# Fitting a nanobody to choline binding protein F

A tryptophan in a loop near the end of the target chain was the landmark of this site, its broad indole ring lying against all three complementarity-determining regions (CDRs) of the starting nanobody. The target was choline binding protein F from Streptococcus, possibly just one domain of it.

Target sequence: MKTGWQYLGNKWYYLRSSGAMATGWYQDGSTWYYLNTSNGAMTTGWFQVNGKWYYAYSSGALAVNTTVDGYYVNYNGEWVR

Starting nanobody: QVQLVETGGGLVQTGGSLRLSCKASGRTSDIATLGWFRQAPGKERDFVAKIRVNGDSTTYADSVKGRFTISRDNASNMVYLLMNNLKPEDTAVYYCAARAFTPTSGNSYTLKEYWGQGTQVTVSS

Structure prediction before any mutation:
């Protein structure tokens, strides 16, 4: 049974200890990731969740309390200015 | 997928005022920044002013601070540039610009720039 981060079909996925594929927000240590709710693929680049904009680096790590492309994302990763 | 159309250009005397308007259409809900640039003959396109749609944060070029005001009306998808105390050096084609989130794949987006065709402002001495 596979668990943890998996690279399949040029996309990253996370399998929980049960073997179930994670979707939505996932925290690995101090780092947040967003896994597509339809297929579990790790998100990179700009993305929107519930009307709010976020950015994930190419590693999948959520950008927080920093400026990306001239836009500030707060400590929750939300674009606010 | 964002179209921008400028209006309000024209001929005005030194010290005069003019208000430029820009109508945004298409995928306007994904716009992150609206702004104005200008290009005088023989010169490169220069930044004038921008406004971020979150918080309405504004930024101005030093040459126009105190004289120009950018504003927007979200309900009408309009952005405006009020130009006061105009000088001959303000003569240029003024372009409306937008940066907007544009879908790529897997619900990911990238930022793309969109430009209007420009409106001429001529300030006579």
């Amino acid at each position: 049974m596979k668990t943890g981060w998996q690279y399949l079909g040029n996309k990253w996925y996370y399998l929980r200890s049960s073997g179930a594929m994670a979707t939505g927000w996932y925290q690995d240590g101090s780092t947040w990731y967003y896994l597509n709710t339809s297929n579990g693929a790790m998100t990179t680049g700009w993305f929107q969740v519930n009307g709010k904009w976020y950015y994930a680096y190419s590693s999948g790590a959520l950008a927080v309390n920093t400026t990306v492309d001239g836009y500030y994302v707060n400590y929750n990763g939300e674009w606010v200015r | 997928q964002v179209q921008l159309v400028e209006t309000g250009g024209g001929l005005v005397q030194t010290g005069g005022s003019l208000r430029l308007s820009c109508k945004a259409s298409g995928r306007t809900s994904d716009i992150a920044t609206l702004g104005w640039f200008r290009q005088a003959p023989g010169k490169e396109r220069d930044f004038v002013a921008k406004i971020r749609v979150n918080g309405d944060s504004t930024t101005y070029a030093d040459s126009v601070k105190g004289r120009f005001t950018i504003s927007r009306d979200n309900a009408s998808n309009m952005v405006y540039l009020l130009m006061n105390n105009l000088k001959p050096e303000d003569t240029a084609v003024y372009y409306c610009a937008a940066r907007a989130f544009t879908p790529t794949s897997g619900n990911s987006y990238t930022l793309k720039e969109y430009w209007g065709q420009g409106t001429q402002v001529t300030v006579s001495s």

All structures and changes in binding here came from prediction, not measurement. Residues were numbered sequentially along each chain, without an antibody numbering scheme. Each mutant was built on and compared with the best design so far, called the working design. Replacements always refer to the binder.

## 1. S108→A + L111→F

In CDR3, S108 hydrogen-bonded to the backbone of target T44, while L111 rested against target W46, D69 and Y71. Computed against the starting design, S108→A + L111→F was strongly negative for binding.

The mutant had no reliable placement on the target. Alanine lacks serine's hydroxyl, and phenylalanine may have crowded the space leucine filled, but the two effects could not be separated.

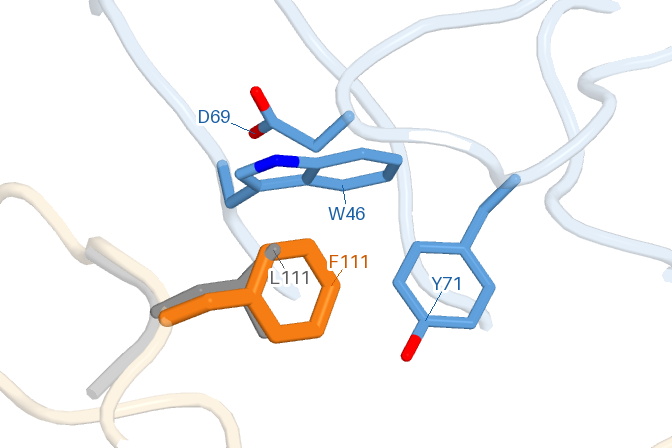
L111→F beside target W46, D69 and Y71, with the old side chain gray, the new one orange and target residues blue. The close-ups each come from a single predicted structure, whose polar contacts are dashed; only those that persist from model to model count as bonds in the text.

## 2. Y109→D + L111→M

Y109 of CDR3 shared a backbone-to-backbone hydrogen bond with target W46 and lay against W46 and W53, while L111 also touched W46. In this binder, Y109→D + L111→M sharply reduced predicted binding.

No trustworthy complex emerged. A small, charged aspartate is a poor substitute for a ring among tryptophans, though the more flexible methionine may also have contributed.

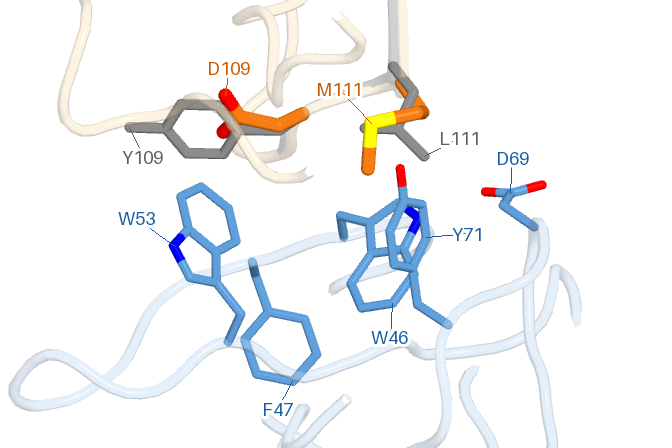
Y109→D + L111→M with target W46, F47, W53, D69 and Y71.

## 3. Y109→Q

Here Y109, with its contacts to target W46 and W53, was replaced alone. Judged against the working design, Y109→Q conferred greatly diminished binding in the prediction.

The binder's position became uncertain. Glutamine could in principle make the same backbone hydrogen bond, so the loss suggested that the tyrosine side chain mattered, probably by covering the tryptophans.

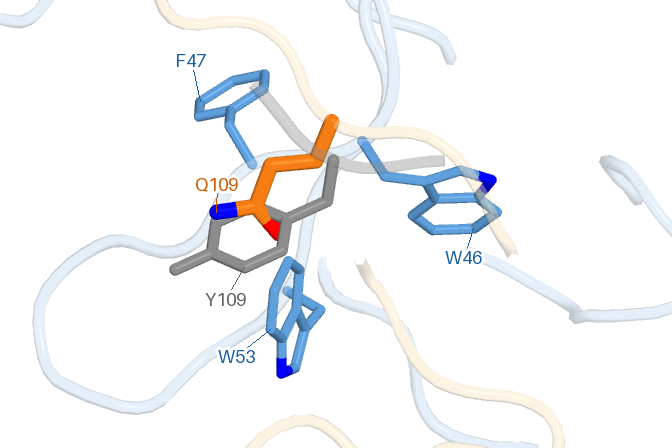
Y109→Q with target W46, F47 and W53.

## 4. S108→Y

Consider S108→Y, which replaced the serine bonded to the backbone of target T44. Relative to the working design, predicted affinity was lowered a great deal.

The model could not settle on a binding mode. Tyrosine also has a hydroxyl, but holds it much farther from the main chain. This position probably needed a short hydrogen-bonding side chain, a reading also consistent with the earlier alanine mutant.

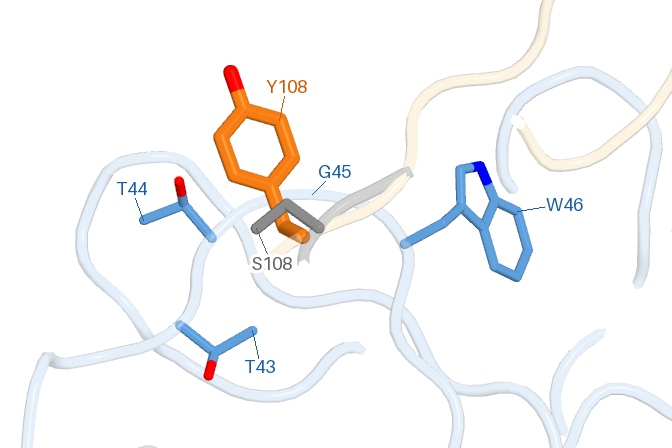
S108→Y with target T43, T44, G45 and W46.

## 5. N54→V + Y109→W

N54 of CDR2 touched target W79 and hydrogen-bonded to its backbone, while Y109 lay on target W46 and W53. The computed effect of N54→V + Y109→W was heavily negative for binding.

There was no dependable structure to inspect. Tryptophan kept position 109 aromatic but may have been too large, and valine put a branched, nonpolar group at 54. Either or both could have been responsible.

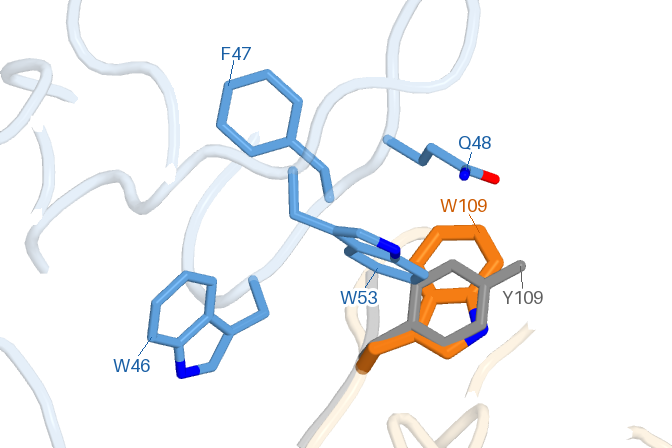
Y109→W with target W46, F47, Q48 and W53.

## 6. L111→D

L111 sat against the rings of target W46 and Y71 and next to target D69. In this binder, L111→D was predicted to reduce binding severely.

The mutant found no convincing pose. Aspartate is close to leucine in size, but it would be costly to shield from water and would face another negative charge at D69. Hydrophobicity probably mattered here, although the earlier phenylalanine and methionine pairs gave no sign that it was sufficient.

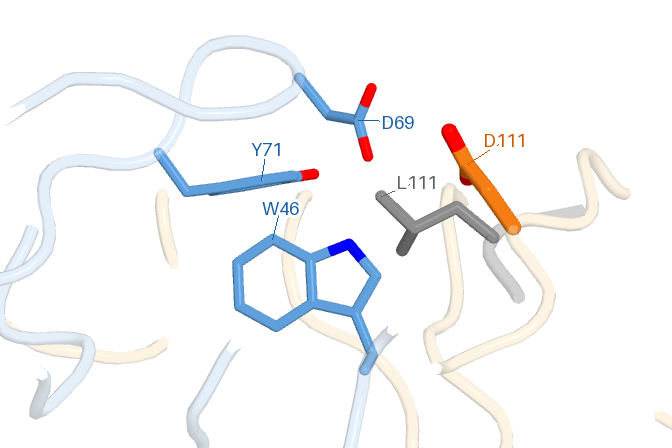
L111→D, laid onto the earlier design's pose, with target W46, D69 and Y71.

## 7. T104→R

T104 of CDR3 had no consistent contact with the target. Judged against the working design, T104→R conferred improved predicted binding, and the mutant became the new working design.

The arginine only grazed target T44 and G45. The clearer change was at binder N107, which now leaned on target N36 and T43 and hydrogen-bonded to T43. The benefit may therefore have been indirect, with the replacement favoring a loop shape that brought N107 to the surface.

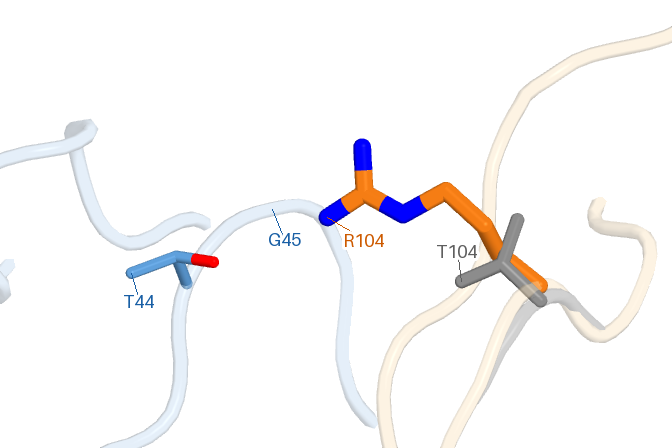
T104→R with target T44 and G45.

## 8. I31→T + F101→I

Consider I31→T + F101→I. I31 of CDR1 only brushed target W79, whereas F101 of CDR3 nestled among target W46, W53 and W79. Relative to the working design, the expected affinity was much lower.

No credible arrangement was found. Isoleucine cannot offer tryptophans the flat face of a phenyl ring, which made F101→I the likelier cause, but I31→T could not be excluded.

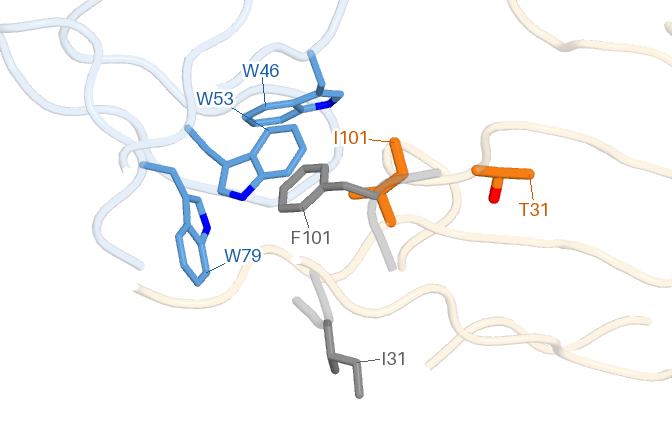
I31→T + F101→I with target W46, W53 and W79.

## 9. R52→I

R52 of CDR2 hydrogen-bonded to the backbone of target G70 and lay against Y71. Computed against the working design, R52→I was positive for binding, and it was carried forward with R104.

Isoleucine gave up the hydrogen bond, kept the contact with Y71 and also met target W79. A compact hydrophobic group probably suited these rings better than a long, charged one, enough to outweigh the lost bond.

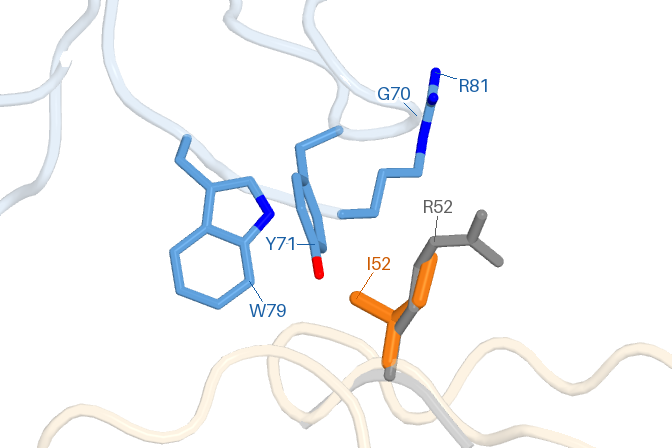
R52→I with target G70, Y71, W79 and R81.

## 10. R99→D

R99 of CDR3 donated a hydrogen bond to the backbone of target D69. In this binder, R99→D greatly reduced modelled binding.

The aspartate hydrogen-bonded to target Y71 instead, evidently a poor exchange. It could not donate to a backbone carbonyl as arginine had, and it brought negative charge near the acidic D69. Both probably counted against it.

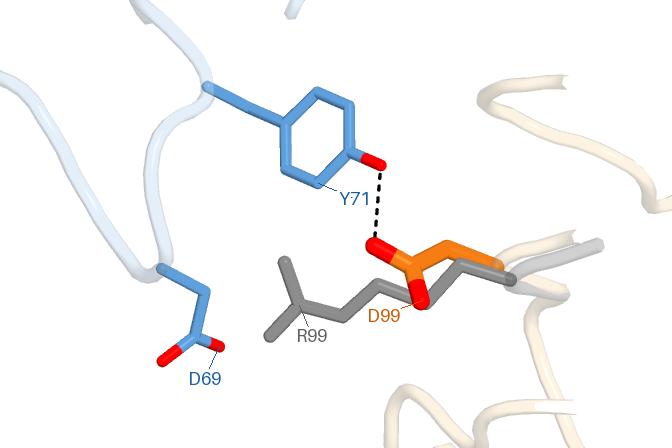
R99→D with target D69 and Y71.

## 11. T33→N

T33 of CDR1 formed a hydrogen bond with target Y71. Judged against the working design, T33→N conferred far weaker predicted binding.

The complex was no longer modelled with confidence. Asparagine can also form hydrogen bonds, but its amide differs from threonine's hydroxyl in reach and direction, so the geometry at Y71 may have been exacting.

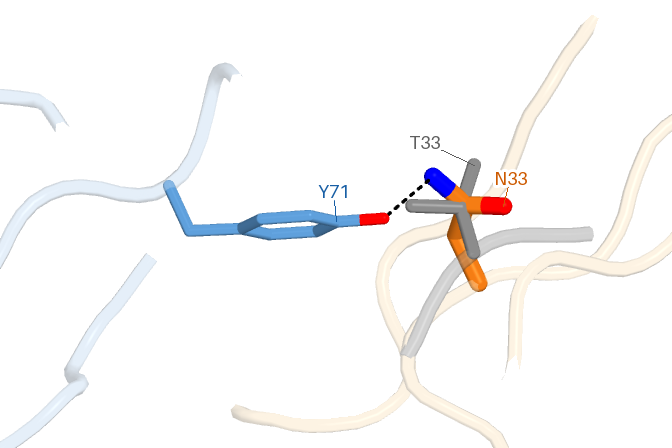
T33→N with target Y71.

## 12. T33→A

Consider T33→A, which removed the hydroxyl from that same partner of target Y71. Relative to the working design, computed affinity fell steeply.

Again the binder lacked a well-defined position. Alanine is too small to be a likely source of crowding, so the two replacements together pointed to a need for threonine's particular hydrogen bond or shape.

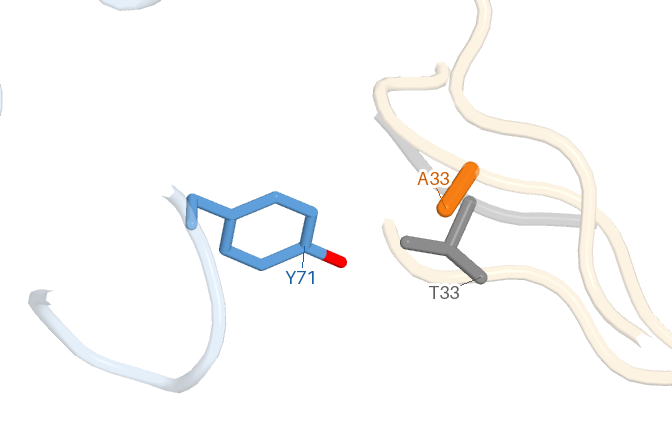
T33→A with target Y71.

## 13. N107→H

Since the introduction of R104, N107 had touched target N36 and T43 and hydrogen-bonded to T43. Computed against the working design, N107→H was negative for binding.

Histidine stayed against N36 and formed a hydrogen bond to it, but lost T43. The smaller amide apparently fitted between these polar loop residues in a way the ring could not.

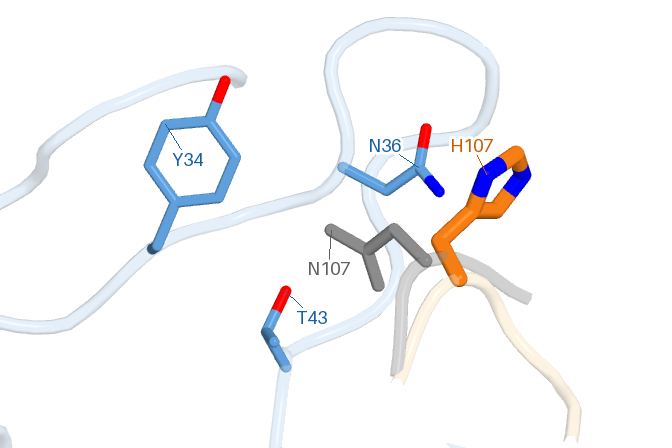
N107→H with target Y34, N36 and T43.

## 14. D30→R + N54→K

D30 of CDR1 made only glancing contact with target W53. N54 rested on target W79 and V80 and hydrogen-bonded to the W79 backbone. In this binder, D30→R + N54→K boosted predicted binding, and both joined the working design.

R30 remained at the fringe of W53, while K54 kept the packing on W79 and V80 without the hydrogen bond. The contacts did not explain the gain. The pair made the binder more positively charged, which may have helped, but neither replacement could be credited alone.

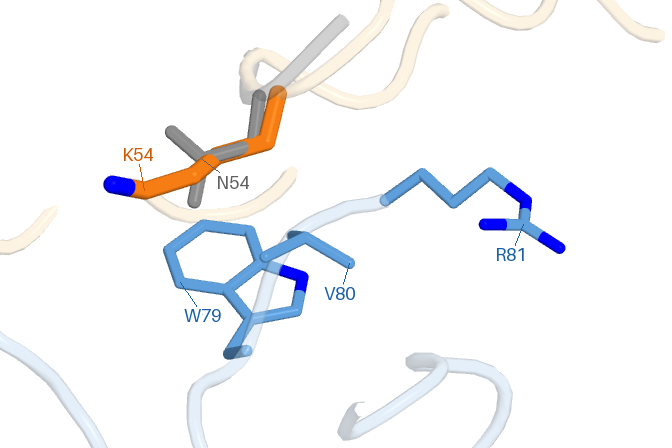
N54→K with target W79, V80 and R81.

## 15. G55→V

G55 of CDR2 just reached target V80. Judged against the working design, G55→V conferred diminished binding in the model.

Valine gained a contact with target R81, but binder V53 lost its hold on W79. Glycine permits backbone angles that valine resists, so the loop may have shifted, trading a useful aromatic contact for a peripheral one.

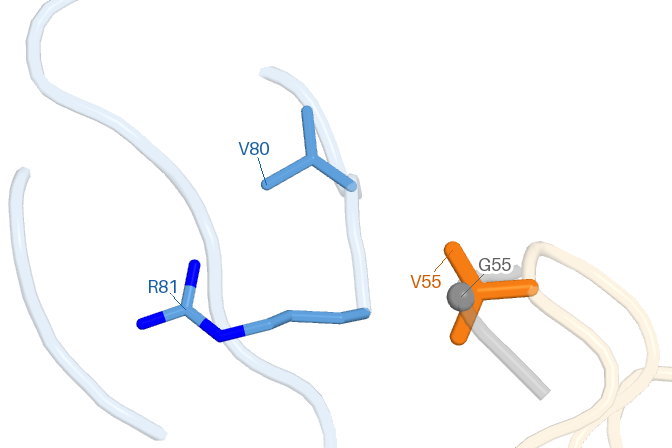
G55→V with target V80 and R81.

## 16. T33→A

Consider T33→A again, now in a design carrying R30 and K54, where T33 still hydrogen-bonded to target Y71. Relative to the working design, predicted affinity was greatly lowered.

This time there was an interpretable pose, with alanine touching Y71 but making no hydrogen bond. Binder I52 reached target R81, and binder R99 exchanged its bond to the D69 backbone for a salt bridge with D69. These contacts did not compensate, reinforcing the inference that threonine's hydroxyl helped to seat the binder.

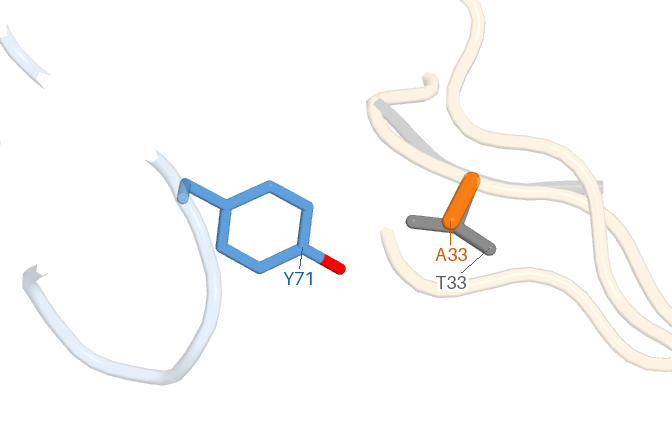
T33→A with target Y71.

## 17. R99→D

R99 still bonded to the backbone of target D69 in the design carrying R30 and K54. Retested there, R99→D was computed to be strongly negative for binding.

Unlike the earlier version, this mutant gave no reliable pose. The loss in both backgrounds supported the idea that the D69 region preferred a long, positive hydrogen-bond donor to a short acid.

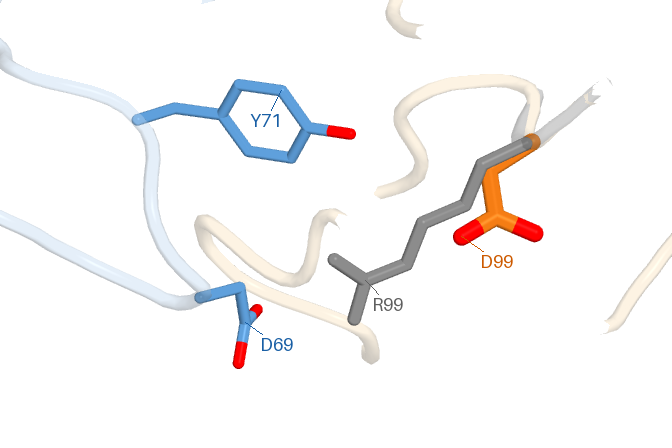
R99→D, laid onto the earlier design's pose, with target D69 and Y71.

## What the target wanted

The best design overall carried D30→R + R52→I + N54→K + T104→R. It was predicted to bind far better than the start, with a confidently modelled interface.

Final nanobody: QVQLVETGGGLVQTGGSLRLSCKASGRTSRIATLGWFRQAPGKERDFVAKIIVKGDSTTYADSVKGRFTISRDNASNMVYLLMNNLKPEDTAVYYCAARAFTPRSGNSYTLKEYWGQGTQVTVSS

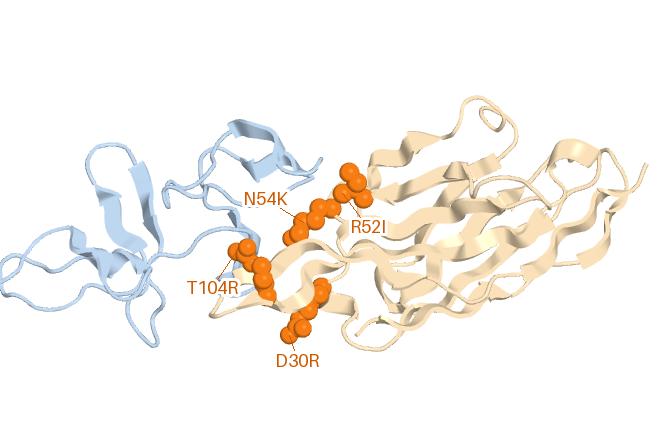
The final complex, with the target pale blue, the binder pale orange and the side chains that differ from the start as orange spheres.

The predictions favored hydrophobic cover for the target's aromatic rings. Binder Y109 lay on W46 and W53, L111 on W46 and Y71, and F101 among W46, W53 and W79. Tyrosine at 109 and leucine at 111 were supported by single replacements, and phenylalanine at 101 only by a paired one. Binder I52 suited Y71 better than arginine had, while A32, V53 and K54 covered W79, although A32 and V53 were never varied.

Around that core, the predictions favored specific polar partners: threonine at 33 for target Y71, arginine at 99 for the D69 backbone, a small serine at 108 for the T44 backbone, and asparagine at 107 for N36 and T43. At the edges, they favored arginine at 104 and the R30 and K54 pair.

The changes to avoid, on these predictions, were acids at 99 or 111, loss of the ring at 109, bulk at 55, 107 or 108, and loss of threonine at 33. A new hydrogen bond or salt bridge was no guarantee of better predicted binding when it came at the expense of an existing contact.